The target was the CARD domain-containing protein from Sparus aurata.

Target sequence: MFTNNRCYSNSSCIFVSLGTPTNIYLLLYSDEHFVDKHQSDLIKRVSNIQPILDELLRQNVIQQESYDKIKTLPTAGEKIRELISGPLKSSGVQGKDIFYEILIENEPRLIQDLKRMDAEVSKSWLHKSL

Starting minibinder: NDEDEAEELKKDEAIIMEAMFMMRKAMKRIKKAKADGDKEKMYDIILEALEKLRDKINSIKNDKLKKRLKRMALKFANEIKKAAN

All structures were computed, and each change in binding reflects a model's prediction for that mutant's interface, not a measurement.

Computationally, the binder carrying K70M bound comparably to the starting design, the first incumbent. K70, on the binder's helix 3, had rested against target Y29 and hydrogen-bonded to it through its own backbone. The mutant could not be placed reliably on the target, so the role of the methionine was unclear, and K70 stayed.

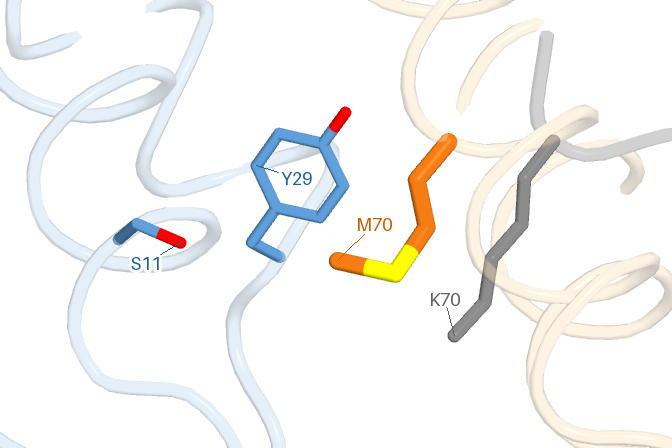
K70M near target S11 and Y29, with the old side chain gray, the new one orange and target residues blue. Each close-up shows one of several predicted models, with close polar atoms joined by dashes; the text goes by what most predictions agree on, which may be fewer bonds.

With I80M and K81I together on helix 3, predicted affinity increased, and this mutant became the incumbent. I81 kept the lysine's contacts with target I24 and L130 and added P21, while position 80 made no consistent contact before or after. Elsewhere, binder N58 and N78 gained hydrogen bonds to the target's S30 backbone and T20, respectively, though some packing was lost. An uncharged side chain plausibly suited the nonpolar patch at 81, but neither mutation was tested alone.

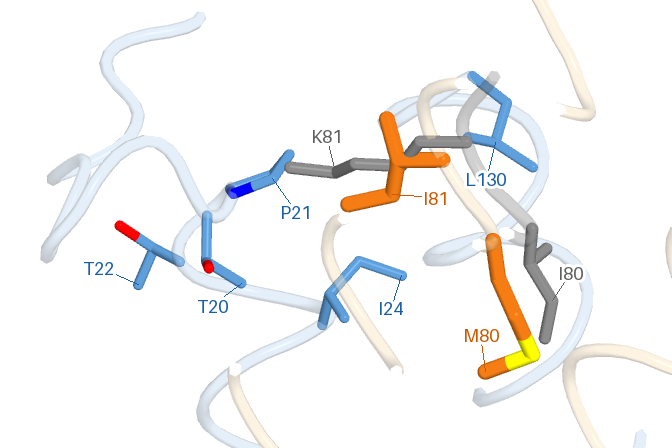
K81I and I80M beside target P21, I24 and L130.

Swapped into the incumbent, A73G impaired modelled binding and was dropped. The alanine on helix 3 had sat against target L28, whereas glycine only grazed L28 and Y29. Losing the methyl group probably left a gap, and glycine also tends to destabilize helices.

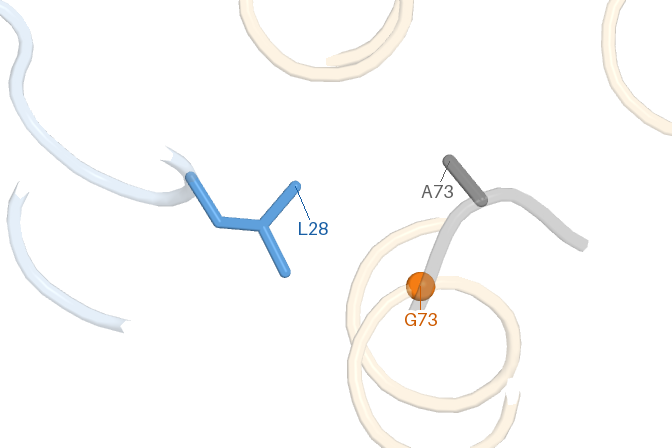
A73G next to target L28.

Taken alone, the I81L mutant was expected to bind about as tightly as the incumbent. Leucine met the same target residues as isoleucine: P21, I24 and L130. The patch seemed to accept either branching pattern in a hydrophobic side chain of this size. I81 was retained.

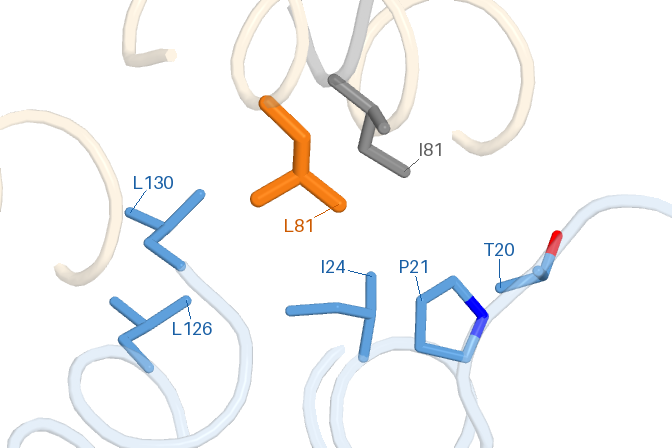
I81L among target P21, I24 and L130.

With Y43I and L74K, the binder was predicted to grip the target better, and both were carried forward. On helix 2, Y43 had touched target H127 and L130, and isoleucine reached K123 and L126 as well. On helix 3, position 74 moved from target T20 to Y25, whose ring can accommodate a lysine's aliphatic stem. Binder E40 traded its salt bridge with target K123 for a hydrogen bond to H127, and binder N78 switched its bond from target T20 to Y25. The compact isoleucine may have seated helix 2 better, though the credit could not be divided.

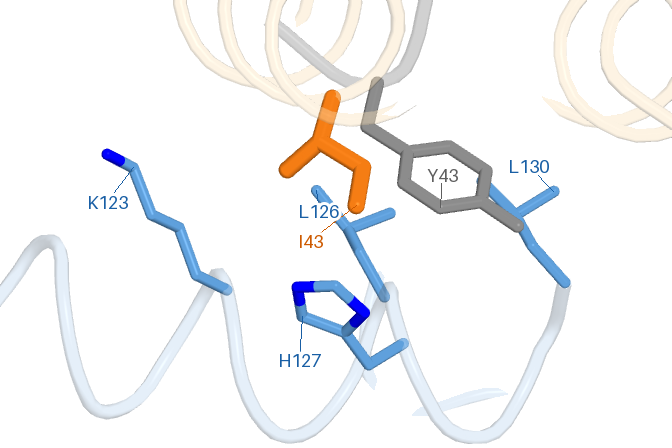
Y43I with target K123, L126, H127 and L130.

Computationally, the mutant carrying K39L and E51N on helix 2 bound on a par with the incumbent, which remained in place. Position 39 lost its contact with target L130, and N51 only brushed target L27, where glutamate had rested. Neither of the original contacts appeared to contribute much.

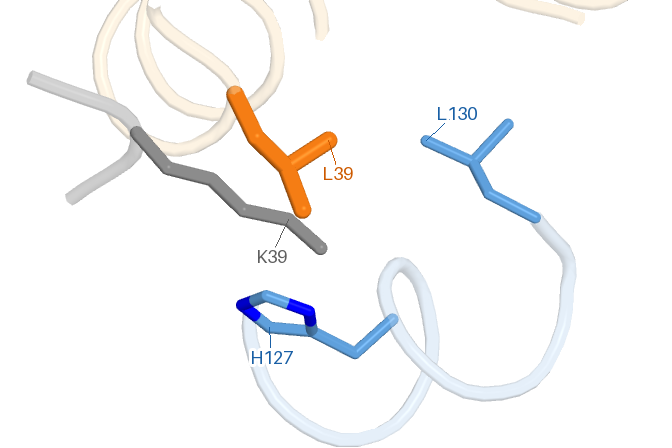
K39L near target H127 and L130.

When K39Y was combined with I43T, expected affinity decreased, and the pair was discarded. Y39 lost the contact with target L130, as L39 had without apparent cost. T43 kept target L126 and H127 but let go of K123 and L130, and binder E40 returned from H127 to K123. Suspicion therefore fell on the smaller, more polar threonine, although it was not tested separately.

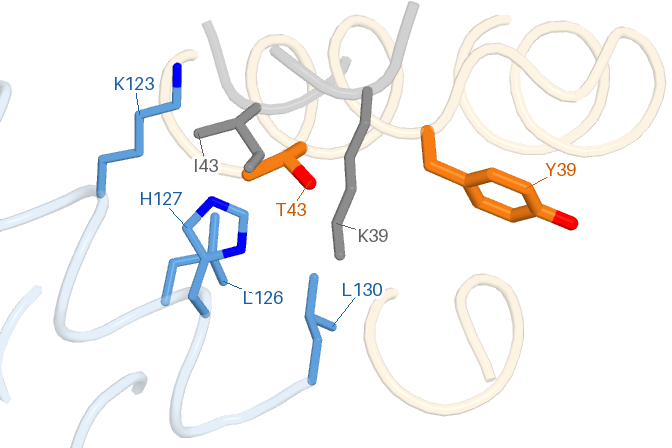
I43T and K39Y facing target K123, L126, H127 and L130.

Introduced into the incumbent, E40M, I46V, L50Q and K70N severely impaired predicted binding and were rejected. Methionine could not keep the hydrogen bond from E40 to target H127, while V46 still met target L126. L50, on helix 2, had nestled among target I24, L27 and L28, but glutamine made only glancing contacts. N70 lost target Y29, the binder shifted, and the salt bridge from binder D44 to target K123 broke. A polar amide in the hydrophobic centre was a likely cause, but the damage could have been shared.

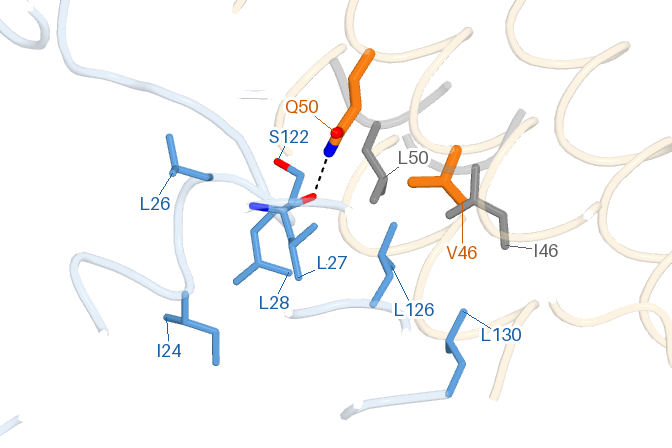
L50Q and I46V with target I24, L27, L28 and L126.

On its own, N78D gave a mutant predicted to bind more tightly than the incumbent, which it replaced. The asparagine on helix 3 had hydrogen-bonded to target Y25. Aspartate kept that bond, lay against the tyrosine and added a bond to target T20. A carboxylate is a strong acceptor for hydroxyl groups, which may explain the gain.

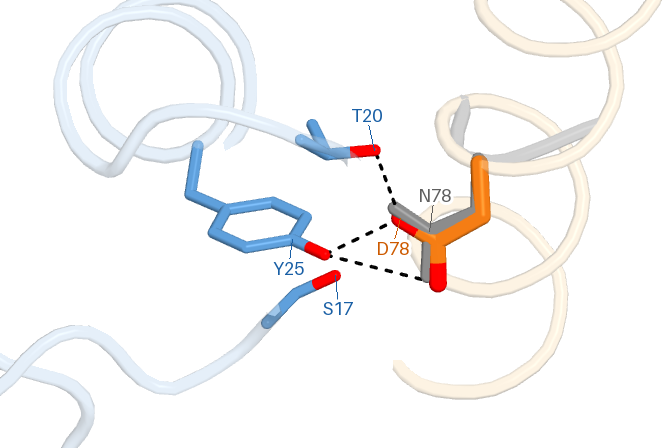
N78D near target S17, T20 and Y25, with the old binder laid onto the new pose.

With E5D, the modelled grip on the target was about the same, so the mutation was not kept. Position 5, on helix 1, made no lasting contact with the target as either acid, and the charge was unchanged.

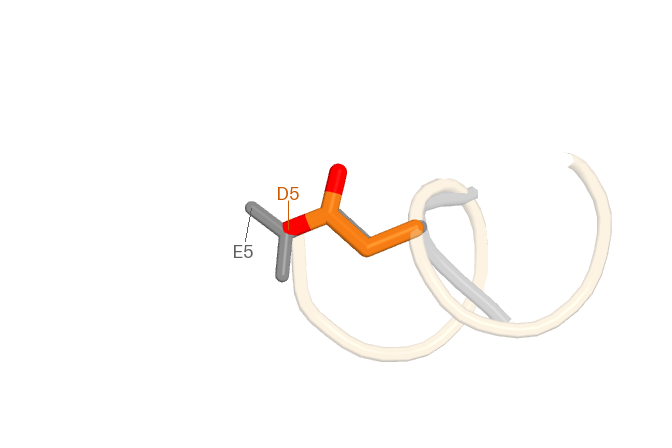
E5D, with the old binder laid onto the new pose and no target residue close enough to draw.

Computationally, the binder carrying K39E, E40S, D44Y and L47G bound far less favorably than the incumbent and was set aside. These helix 2 positions had supplied contact with target L130, the hydrogen bond to H127, the salt bridge to K123 and, through binder L47, packing against target A119, S122, K123 and L126. The mutant had no dependable bound arrangement, so its contacts could not be read. Removing the leucine side chain and both acids presumably stripped away shape fit and charge pairing at once.

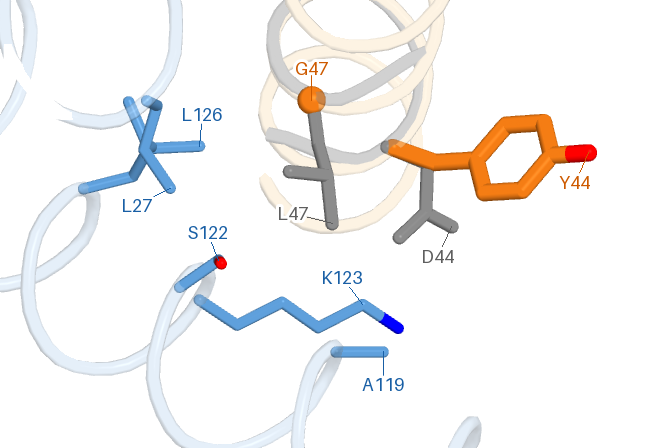
L47G and D44Y near target A119, S122, K123 and L126, with the mutant laid onto the earlier design's pose.

When A14E was paired with K70M, predicted affinity fell sharply, and neither was adopted. Position 14, on helix 1, stayed clear of the target, and M70 preserved both the backbone hydrogen bond and the packing with target Y29. Binder N58 lost its bond to target S30, but other contacts formed, so the contacts did not explain so large a drop. K70M had been neutral in the starting design, hinting that E14 disturbed the binder's own fold, though that earlier structure was uncertain.

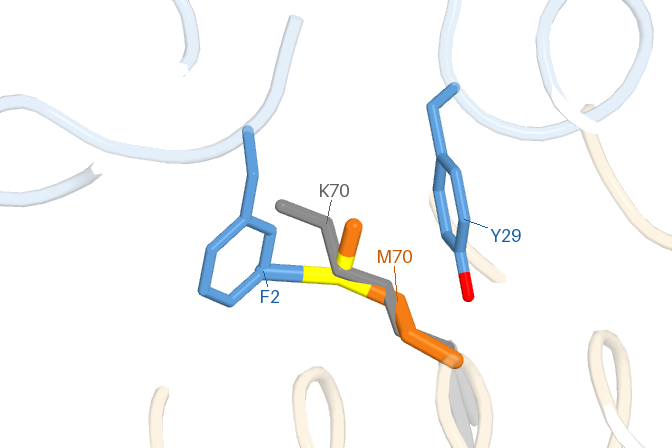
K70M near target F2 and Y29.

Placed together in helix 2 of the incumbent, I46T, L47Y, N58R and S59A boosted computed binding, and all were carried forward. T46 still touched target L126, and Y47 covered the same target residues as leucine had: A119, S122, K123 and L126. R58 kept the bond to the target's S30 backbone and the contact with D31, and added a bond to the E32 backbone. Position 59 stayed off the interface, and binder D78 lost its bond to target T20. A broad ring may have filled its site better, and a long, positive arginine plausibly suited the acidic loop, but no mutation was isolated.

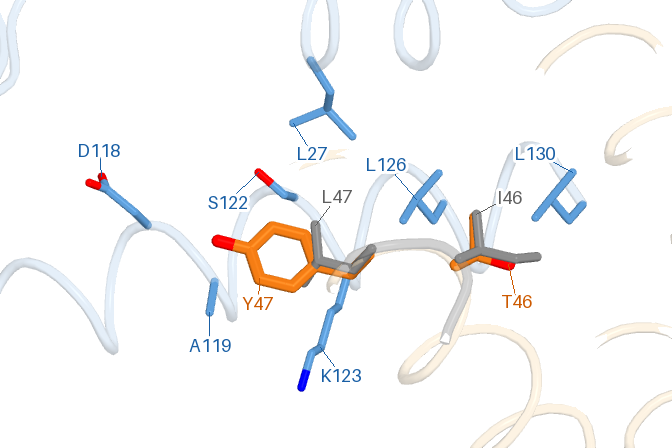
L47Y and I46T against target A119, S122, K123 and L126.

Taken alone, the L50V mutant was expected to bind less tightly than the incumbent, so leucine stayed. Valine still met target L27 and L28 but no longer reached I24, and binder M80 lost target L130. Together with the earlier glutamine mutant, this suggested that position 50 needed length as well as hydrophobicity.

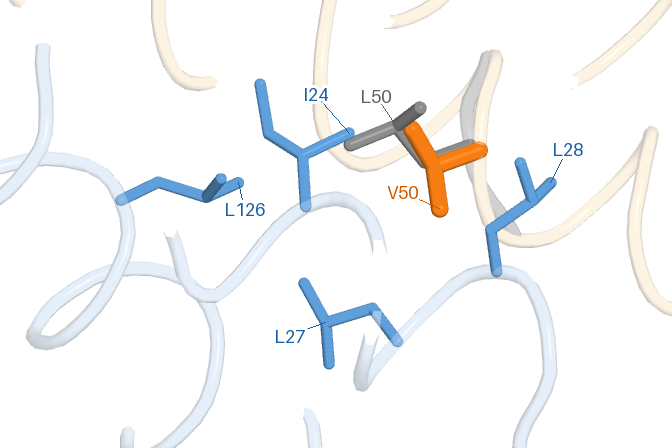
L50V beside target I24, L27 and L28.

With E51V, the binder gripped the target better in the prediction, making this the new incumbent. Neither glutamate nor valine held a stable contact from this helix 2 position in these structures, so the contacts offered no explanation. Simple loss of charge was a doubtful reason, since E51N had brought no gain alongside K39L.

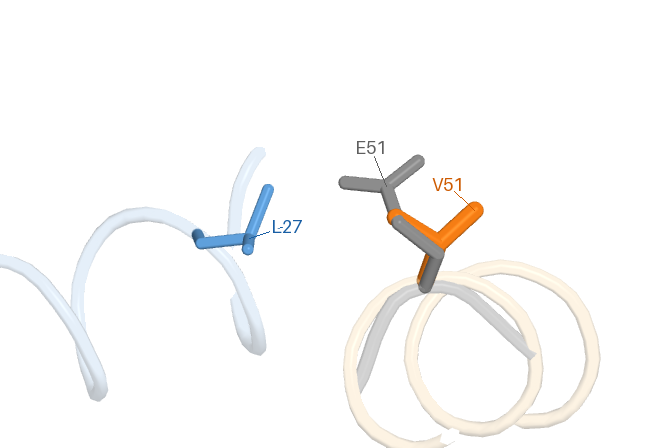
E51V near target L27.

Computationally, the binder carrying L53V and K70A compared unfavorably with the incumbent and was dropped. V53, on helix 2, still touched target L28. A70 kept its backbone hydrogen bond to target Y29 but lost the packing that the long lysine had provided. Binder L50 also lost target L28, and binder M80 lost target I24 and L130. Shortening both side chains may have loosened the wider interface.

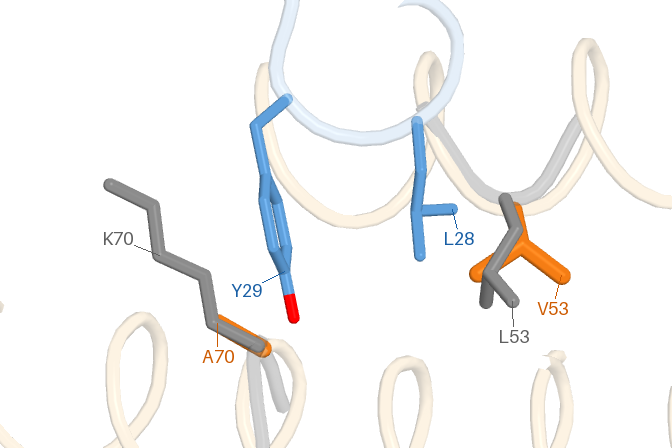
K70A and L53V with target L28 and Y29.

With D78Y and A84D on helix 3, expected affinity decreased, and the incumbent stood. Y78 lost the hydrogen bond to target Y25 and only skimmed that residue and T20. D84 still lay against target L130, putting a charge where alanine had offered a nonpolar surface. Helix 2 also lost contacts with target L126, H127 and L130. Either mutation could have been responsible.

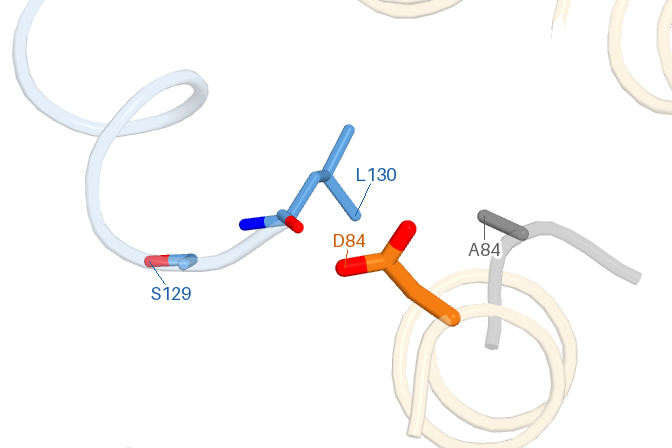
A84D beside target S129 and L130.

The best design was the incumbent established by E51V, which also carried Y43I, I46T, L47Y, N58R, S59A, L74K, N78D, I80M and K81I. It was predicted to bind far better than the starting design, with a confidently modelled interface.

Final sequence: NDEDEAEELKKDEAIIMEAMFMMRKAMKRIKKAKADGDKEKMIDITYEALVKLRDKIRAIKNDKLKKRLKRMAKKFADEMIKAAN

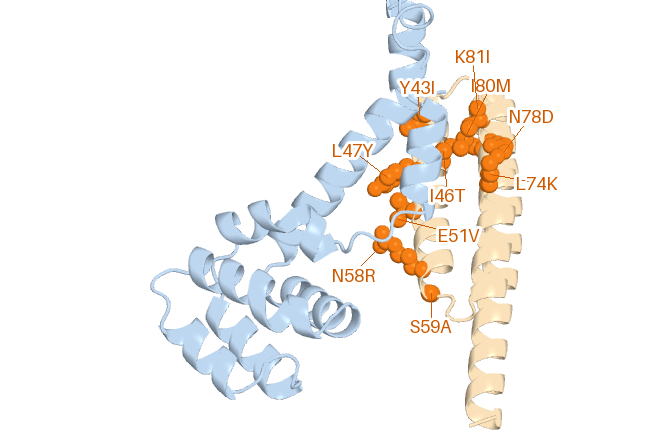
The final complex, with the target pale blue, the binder pale orange and side chains that differ from the start as orange spheres.

Overall, the predictions favored a binder whose helices 2 and 3 covered two nonpolar stretches of the target. Around target P21, I24, L27 and L28, they favored leucine at binder position 50, alanine over glycine at 73, and isoleucine or leucine at 81, with L53 and M80 alongside. Along the target's C-terminal stretch, from A119 to L130, the best design used isoleucine at 43, a bulky tyrosine at 47 and a small alanine at 84.

At the rim, the favored design paired binder E40 and D44 with target H127 and K123, R58 with the target's S30 to E32 loop, and D78 with target Y25. The long stems of binder K74 and K70 lay against target Y25 and Y29, and valine was preferred at 51 for unclear reasons. The predictions argued against glycine at 47 or 73, shorter or polar replacements for I43 and L50, loss of the rim's acids, and new charges at 14 or 84. Of these warnings, only A73G and L50V rested on single mutations.